Designing a Minibinder against Shikimate Dehydrogenase

The target is shikimate dehydrogenase (NADP(+)) from Bacillota, and the binder is a minibinder of 83 residues.

Target sequence: MERRISGYTTLIGLLATPIKHTSSPKMHNEAFRYLGLDYAYLAFEVGNDGLEDAVKGLKAMQARGCNVSMPNKTVIHKYLDKLTPAAELAGAVNTVINDNGVLTGHITDGVGYMRSLSDAGFDVIGKKMTIVGAGGAATAICIQAALDGVAELSIFNQDDEFFARAEETVKKINEKTNCKAKLFRLEDKEALRAEIATSAIFTNGTGMGMKPYVGQTYIEKDMLRPDLIVSDVVYQPAKTRLLELAEEVGCPTINGLGMMLFQGAEAFKCWTGQEMPIEHMKEFLFGDK

Starting binder sequence: MDDELTEDQRYAVEQWLRSGGDAARDAAKAILREQSEEVLDEILDSASARFALGEFKSPDEFELYRELNNYAADLLEELQRRR

This is the structural model for those sequences.
């Protein structure tokens, strides 16, 4: 018999806009059901304007916590009591934990990414990573990779309005970790080729390769080699043009499905103290779809 | 019984997401109004993956995706109410 909502049921919220087709409620609620945990995960249509009220409301209602997504990840820290080191460095929060009225902000995108690599058998600790992007996912990956012991990060971003964020990320990494980070303009294709050539892994940390950019990539085939791990944060489509090229060359590849699952699993552990049932969740989310 | 957009229809919707011009919006909206629940649900699933990734090049790009999502969601809701 399915668990029923009652006065004992613990609330986890999602604060984002838009939310109607988000996959997070499906993921967390199935994990709660499978483990017999009396929790419910609900998505709330909240943008920046309503964010303070929503956070105060969840606190007043004694919710266990929430997830945070666009457009709130870089704003919500204003309404929290403390941040984990990863969230502080990343300047973004996707997970809030409410410990008896003390609200802690955390970011699980980066640790979820790193966990997806280790789950696939890829070891990048002590090695060099080249990554494209300066958005939220790319920043979280860079921060967590540096914290975990990646030795060098070569970060490429277009000369756009977010280039200054990439500069700040590099500065934070070099000041606060043992990782050596460098920033490059993505338009410098010779630099991109050179940095990939000495890297253990290349990561697309952008939406390049998903709509409306299906079939496109920043990477030329001759930048790839069979001993390079090629990683893409995109998971829809499951095989981007980047990953197609990588497979043609014989590279080990990984898409963003693992990162999506493991960022959720890390948040789930923060709220419940339990590991998400990973093999069940892979089958539930990806198995016959 | 076609449960996906044609190449021309997909191109028209993608022009909304890239430009946001009134002509692109009008053309895309006309296409979306004719689609089945299955096609609208698929469009919304694709948009949801984009929002989960959170990788937008600008606030304007985010708003174009949000606008498309909201329009498609309203259409789907209306179709579901009629069932």
């Amino acid at each position: 018999m399915e668990r029923r909502i009652s006065g004992y049921t613990t609330l986890i919220g999602l604060l984002a806009t838009p939310i109607k087709h988000t996959s997070s409620p499906k993921m967390h609620n199935e994990a709660f059901r499978y483990l017999g945990l009396d929790y419910a995960y609900l998505a709330f249509e909240v943008g920046n304007d309503g964010l303070e009220d929503a956070v105060k409301g969840l606190k007043a209602m004694q919710a266990r916590g929430c997830n945070v997504s666009m457009p709130n990840k870089t704003v919500i820290h204003k309404y929290l009591d403390k941040l984990t080191p990863a969230a502080e460095l990343a300047g973004a929060v996707n997970t809030v934990i409410n410990d008896n009225g003390v609200l802690t902000g955390h970011i699980t995108d980066g640790v979820g990414y790193m966990r997806s690599l280790s789950d696939a058998g890829f070891d990048v600790i002590g090695k060099k990573m080249t990554i494209v992007g300066a958005g939220g996912a790319a920043t979280a990956i860079c921060i967590q990779a540096a914290l975990d012991g990646v030795a060098e990060l070569s970060i490429f971003n277009q000369d756009d309005e977010f280039f200054a964020r990439a500069e700040e990320t590099v500065k934070k990494i070099n000041e606060k970790t043992n990782c050596k980070a460098k920033l490059f303009r993505l338009e410098d294709k010779e630099a991109l080729r050179a940095e990939i050539a000495t890297s253990a892994i290349f990561t697309n940390g952008t939406g390049m390769g998903m709509k409306p950019y299906v079939g496109q990539t920043y990477i030329e085939k001759d930048m790839l080699r069979p001993d390079l791990i090629v990683s893409d944060v995109v998971y829809q489509p499951a095989k981007t043009r980047l990953l197609e090229l990588a497979e043609e060359v014989g590279c080990p590849t990984i898409n963003g499905l693992g990162m999506m699952l493991f960022q959720g699993a890390e948040a789930f552990k923060c709220w419940t103290g339990q590991e998400m049932p990973i093999e069940h969740m892979k089958e539930f989310l990806f198995g016959d779809k | 019984m076609d449960d996906e957009l044609t190449e021309d229809q997909r191109y028209a919707v993608e022009q909304w997401l890239r430009s946001g011009g009134d002509a692109a919006r009008d053309a895309a909206k006309a296409i979306l109004r004719e689609q089945s629940e299955e096609v609208l649900d698929e469009i919304l699933d694709s948009a949801s993956a984009r929002f989960a990734l959170g990788e937008f090049k600008s606030p304007d790009e985010f708003e174009l995706y949000r606008e498309l999502n909201n329009y498609a969601a309203d259409l789907l809701e209306e179709l579901q109410r009629r069932r």

Every structure and outcome described here is computed: a structure prediction model's scoring of the interface, not an assay, decides how each mutant is judged.

The first mutant was D45L + F51L + K57M. In the starting design, D45 and F51 sat on the binder's helix 3, D45 just reaching the target's H21 and Q236 and F51 packing against its P18. K57, in the loop that follows, lay near the target's Q158, E161 and F162. The short version for D45L + F51L + K57M: likely worse binding, so the starting design remained the running best. L45 packed on H21 and L51 stayed on P18, but M57 only grazed F162, and a salt bridge between the binder's E77 and the target's K20 was lost. Replacing a positive lysine beside the acidic E161 may have contributed, though the three substitutions cannot be separated.

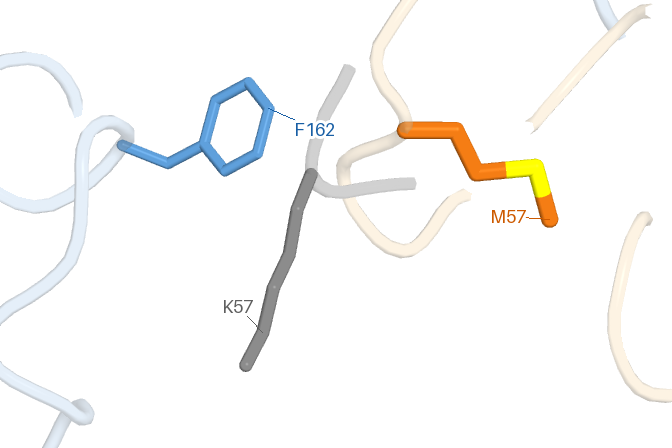
Close-up of K57M, with the old side chain in gray, the new one in orange and the target's F162 in blue. Each close-up shows one of several predicted models, with close polar atoms joined by dashes; the description keeps to bonds found in a majority of the models.

The next mutant, D41E + A49Q, changed two helix 3 positions. D41 hydrogen-bonded to the target's H21, while the small A49 packed on its Y235 and Q236. Predicted binding by the D41E + A49Q variant surpassed that of the running best, and both substitutions were carried forward. E41 now only brushed H21, but the binder's D45 gained a hydrogen bond there. Q49 packed across M210, V234, Y235 and Q236, and its side chain hydrogen-bonded to the backbone of Y235 and Q236. A longer, polar side chain probably suits this stretch better than alanine, which cannot make such bonds.

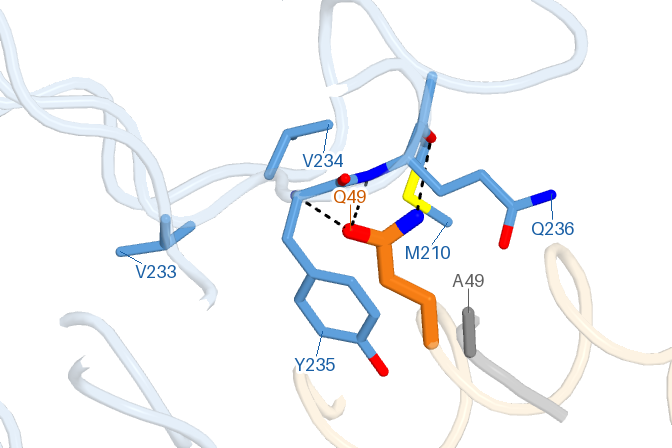
Close-up of A49Q beside the target's M210, V233, V234, Y235 and Q236.

R10Q + S48E followed. R10, on helix 1, had no steady contact with the target; S48, on helix 3, hydrogen-bonded through its side chain to the backbone of H21. Upon R10Q + S48E, the modelled complex with the target formed more readily, and this mutant became the running best. Q10 came only slightly within reach of K211. E48 packed on T22 and S23 and hydrogen-bonded to S23, both side chain and backbone. The likely gain is glutamate's greater reach into a polar patch, although R10Q was not tested apart from it.

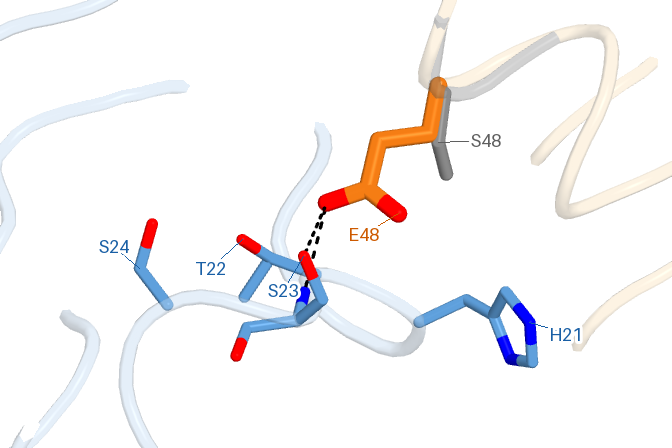
Close-up of S48E beside the target's H21, T22, S23 and S24.

In L44N + E55D, L44 on helix 3 had packed on the target's H21. E55, in the loop after that helix, had packed on T206 and hydrogen-bonded to the backbone of G207. The L44N + E55D variant was scored against the running best, and its predicted binding was judged worse; it was not kept. N44 stayed against H21 and D55 kept its bond to G207, but the packing on T206 disappeared. Aspartate's shorter side chain may explain that loss, while the share owed to L44N is unknown.

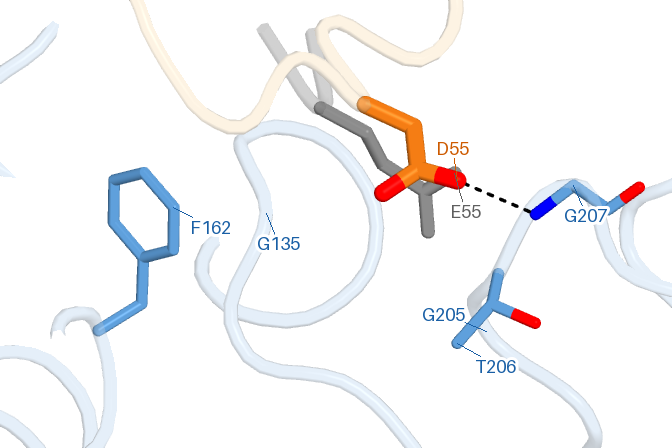
Close-up of E55D beside the target's G135, F162, G205, T206 and G207.

E41N + E48Y returned to helix 3, where E41 only brushed the target's H21 and E48 held T22 and S23. For the E41N + E48Y variant, the predicted binding affinity declined sharply, and the running best stood. N41 touched H21 as lightly as before. Y48 still packed on T22 but made none of the hydrogen bonds to S23. Exchanging a charged group for a bulky aromatic one probably cost the design its polar grip here.

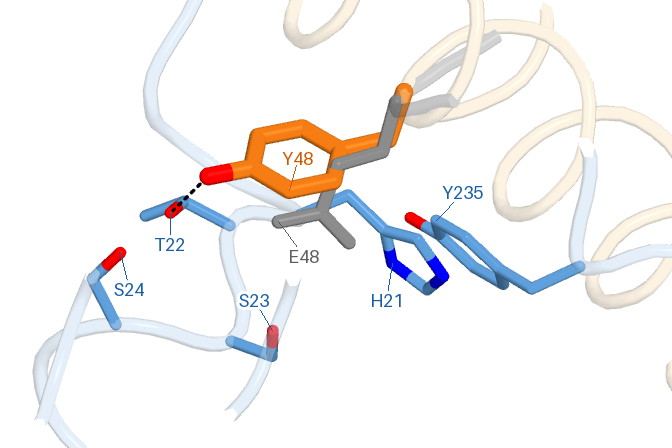
Close-up of E48Y beside the target's H21, T22, S23, S24 and Y235.

F51L + L53Y changed two greasy residues on helix 3. F51 packed on the target's P18; L53 packed on V233, while its backbone hydrogen-bonded with that of G136 and A137. With F51L + L53Y, the binder was predicted to hold the target less firmly, and the running best was unchanged. L51 remained on P18. Y53 packed on A137, M210 and V233 and bonded to the backbone of V233, but the backbone bond to A137 was gone, as was one between the binder's G54 and G136. The side-chain contacts alone do not explain the result.

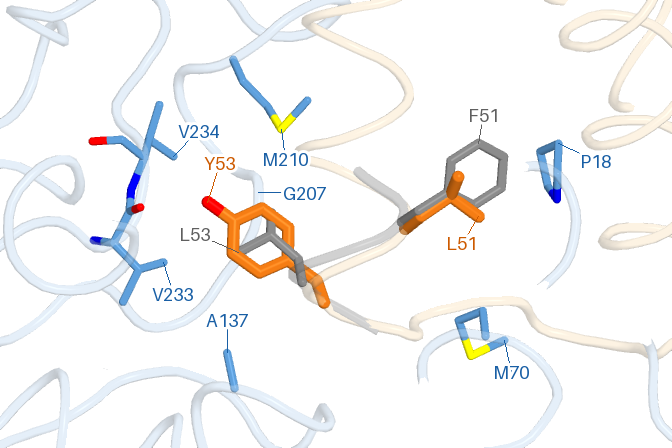
Close-up of L53Y and F51L beside the target's P18, M70, A137, G207, M210, V233 and V234.

F51L appeared again in F51L + E55H, with F51 on P18 and E55 on T206 and the G207 backbone beforehand. The short version for F51L + E55H: likely worse binding, with nothing carried forward. L51 packed on P18 and M70. H55 turned to G135 and F162, giving up both of glutamate's contacts. Losing the hydrogen bond to G207 is a plausible cause, but F51L may have mattered too.

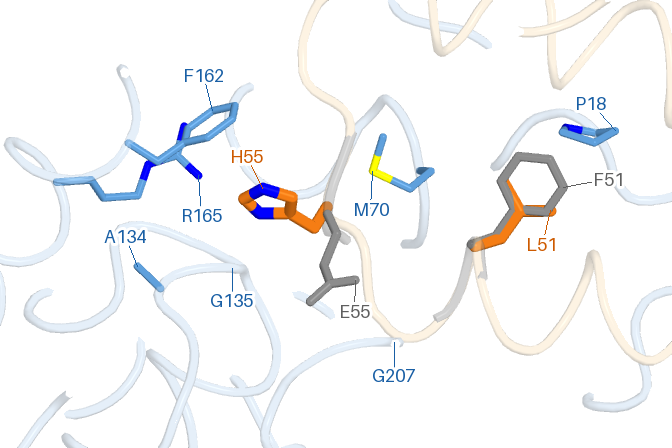
Close-up of E55H and F51L beside the target's P18, M70, A134, G135, F162, R165 and G207.

E41D + E48A + R50K altered three helix 3 residues. E41 brushed the target's H21, E48 bonded to S23 and packed on T22, and R50 packed on M210 and hydrogen-bonded to the backbone of K211. Predicted binding by the E41D + E48A + R50K variant trailed that of the running best, which was retained. D41 behaved like E41, A48 barely met H21, and K50 only skimmed M210. Alanine has no polar group to replace glutamate's bonds, a likely part of the loss.

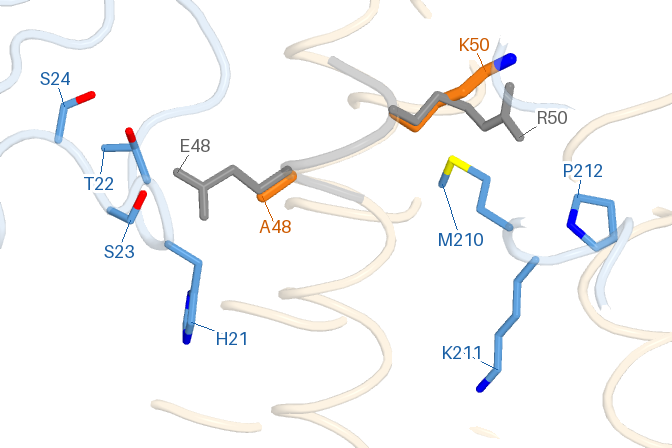
Close-up of E48A and R50K beside the target's H21, T22, S23, S24, M210, K211 and P212.

In E42A + E55L, E42 on helix 3 had made a hydrogen bond from its backbone to the target's Q236, and E55 had its usual contacts with T206 and G207. Upon E42A + E55L, the modelled complex formed less readily, and the mutant was set aside. A42 merely grazed Q236. L55 packed on T206 and G207 but could not hydrogen-bond through its side chain, which may be why greasy contact was a poor substitute. Backbone bonds from L53 and G54 to G136 also vanished.

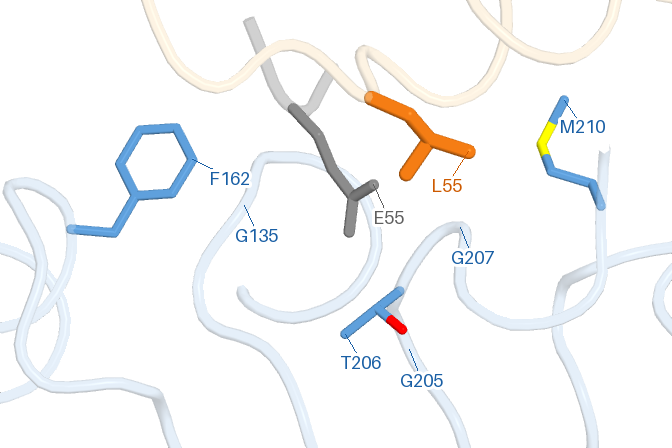
Close-up of E55L beside the target's G135, F162, G205, T206, G207 and M210.

S46N + F51I + N69Y spanned two helices. S46, on helix 3, lay at the edge of the target's M210, K211 and Q236; F51 packed on P18; and N69, on helix 4, also packed on P18. The S46N + F51I + N69Y variant was scored against the running best, and its predicted binding was judged better, so all three substitutions were carried forward. N46 changed little, and I51 packed on P18 and M70. Y69 covered P18 and H21 and hydrogen-bonded to the backbone of H21. The binder's E48 shifted from S23 to H21 and T22, and its E4 formed a salt bridge with K211. Tyrosine's mix of aromatic surface and hydroxyl probably helped, but the three were not tested separately.

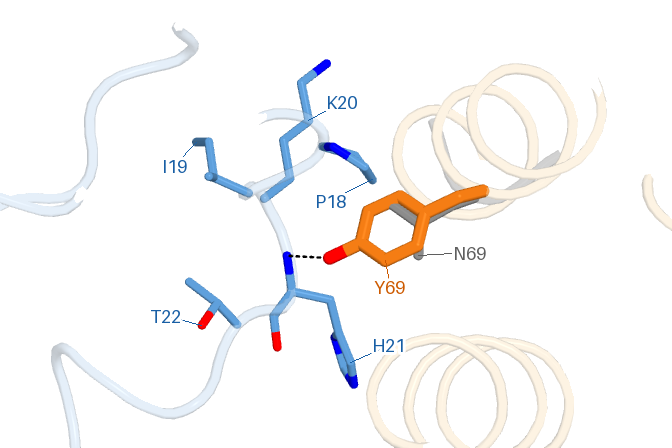
Close-up of N69Y beside the target's P18, I19, K20, H21 and T22.

Q49E + L53Y began from Q49 spread over the target's M210, V234, Y235 and Q236, and L53 packed on V233. For the Q49E + L53Y variant, the predicted binding affinity declined, leaving the running best in place. E49 kept its bonds to the Y235 and Q236 backbone and added one to the Q236 side chain, but lost V234. Y53 kept its backbone bonds and packed on A137 instead of V233. So many bonds survived that the contacts give no clear reason.

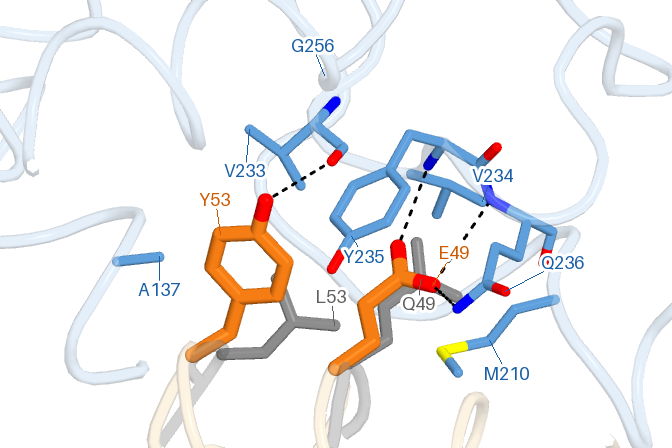
Close-up of L53Y and Q49E beside the target's A137, M210, V233, V234, Y235, Q236 and G256.

E48A + Q49D + R50F struck three neighbors on helix 3: E48 on the target's H21 and T22, Q49 on its four-residue patch, and R50, now only skimming M210, K211 and P212. With E48A + Q49D + R50F, the binder was predicted to hold the target less firmly, and it was not adopted. A48 had no steady contact, D49 reached only Y235, and F50 packed on M210 and Y213. Aspartate is shorter than glutamine, which may account for the lost reach at position 49.

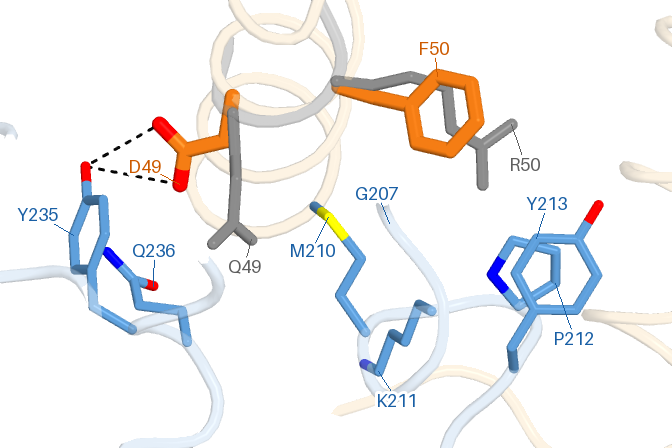
Close-up of Q49D and R50F beside the target's G207, M210, K211, P212, Y213, Y235 and Q236.

E4D + N46L paired E4, near the binder's start and in a salt bridge with the target's K211, with N46, at the margin of M210, K211 and Q236. The short version for E4D + N46L: likely worse binding, and the running best held its place. L46 packed on all three of its neighbors, yet D4 barely met K211. The shorter acid probably weakened that charge pairing, though L46 may also have been unfavorable.

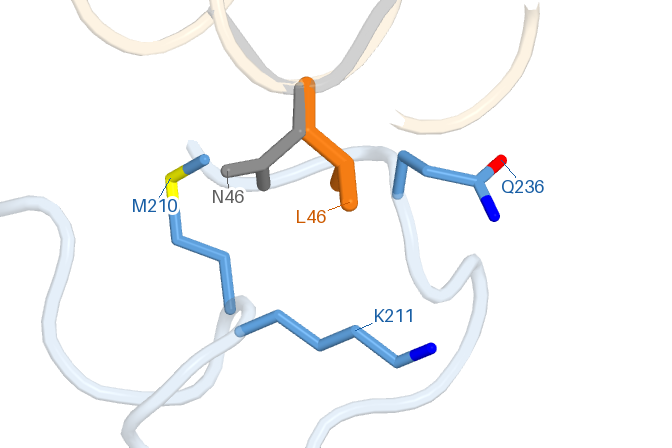
Close-up of N46L beside the target's M210, K211 and Q236.

For E14Q + E42P, E14 on helix 1 had packed on the target's P212, and E42 on helix 3 had hydrogen-bonded to Q236. Predicted binding by the E14Q + E42P variant resembled that of the running best, which was left as it was. Q14 still packed on P212. P42 lost its contact, while N46 gained a hydrogen bond to the backbone of K211, which may have made up for it.

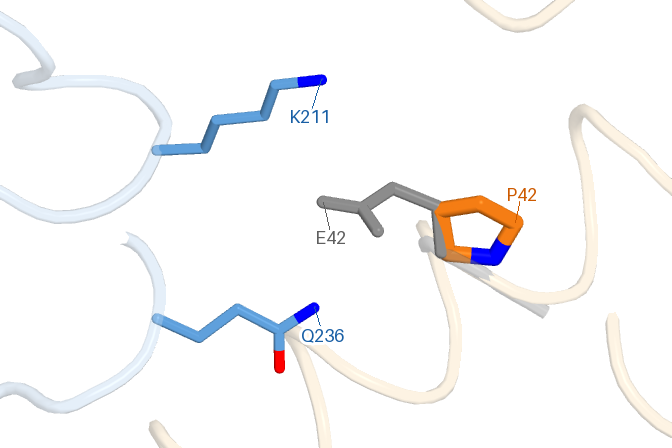
Close-up of E42P beside the target's K211 and Q236.

E48A + R50M + E55Y removed E48 from the target's H21 and T22, R50 from the edge of M210, and E55 from T206 and the G207 backbone. Upon E48A + R50M + E55Y, the modelled complex formed far less readily, and the running best was kept. A48 touched nothing steadily, M50 packed on M210, and Y55 packed on T206 without the bond to G207. Two glutamates' polar contacts went at once, a likely reason for the size of the drop.

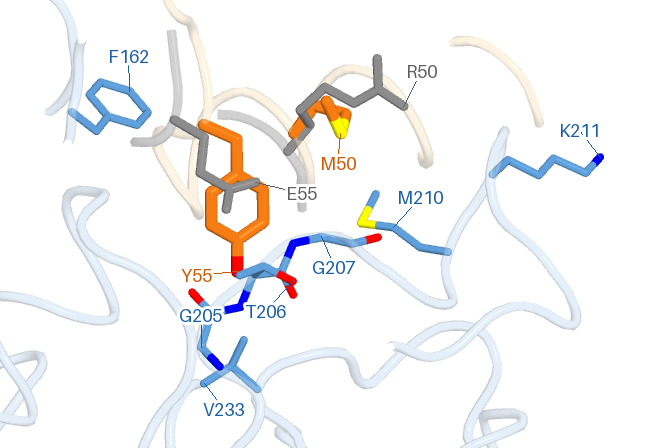
Close-up of E55Y and R50M beside the target's F162, G205, T206, G207, M210, K211 and V233.

E42R + E55D + Y69L acted on E42, bonded to the target's Q236; E55, on T206 and G207; and Y69, on P18 and H21. The E42R + E55D + Y69L variant was scored against the running best, and its predicted binding was judged worse, so it was not carried forward. R42 had no steady contact, D55 only grazed its surroundings, and L69 kept P18 but lost H21. Leucine cannot form tyrosine's hydrogen bond, one probable cause among three.

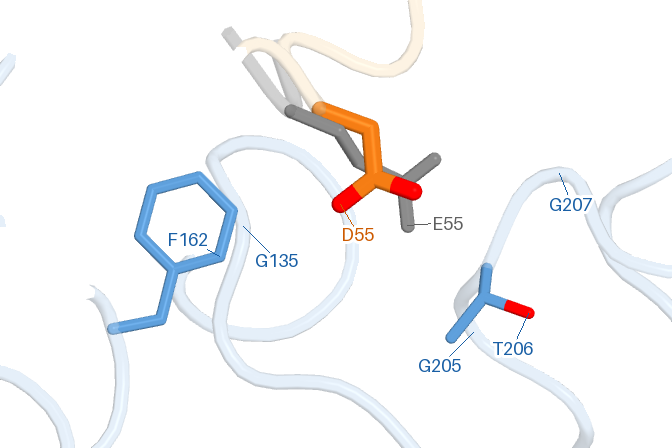
Close-up of E55D beside the target's G135, F162, G205, T206 and G207.

The best design overall was therefore the S46N + F51I + N69Y mutant, which also carried D41E, A49Q, R10Q and S48E. Its predicted binding was far better than that of the starting design.

Best binder sequence: MDDELTEDQQYAVEQWLRSGGDAARDAAKAILREQSEEVLEEILDNAEQRIALGEFKSPDEFELYRELYNYAADLLEELQRRR

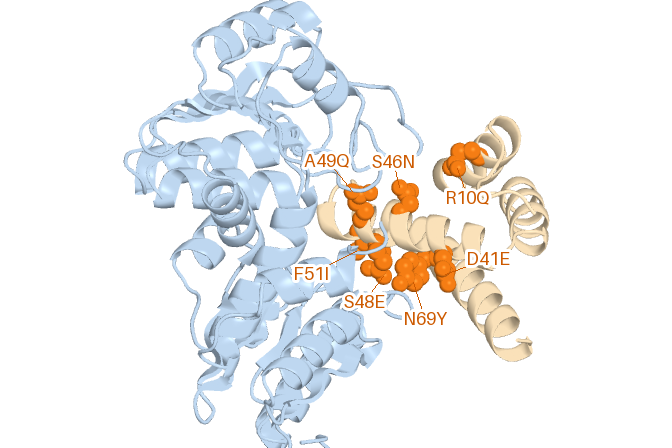
The whole complex, with the target in pale blue, the binder in pale orange and the side chains that differ from the start as orange spheres.

Taken together, the predictions favor a binder that lays helix 3, the loop after it and helix 4 on this target, mixing polar reach with modest greasy packing. Position 48 favors glutamate, facing the target's H21, T22 and S23; tyrosine and alanine there appeared only in weaker mutants. Position 49 favors glutamine, long enough to bond with the backbone of Y235 and Q236. Position 55 favors glutamate, which combines packing on T206 with a bond to G207; aspartate, histidine, leucine and tyrosine all came in mutants predicted to be worse. Position 69 favors tyrosine over P18 and H21.

Among the greasy positions, 53 favors leucine against V233, and 51 favors isoleucine on P18 and M70, with leucine there found only in weaker mutants. Charge pairing is worth keeping where E4 meets K211 and K57 meets D160. Position 42 looks more tolerant, since proline there came with no predicted change. What the predictions advise against is shortening or neutralizing the glutamates at 48 and 55, or trading hydrogen bonds for bulk alone. Because most substitutions were tested in company, these preferences remain inferences about positions, not measured effects of single residues.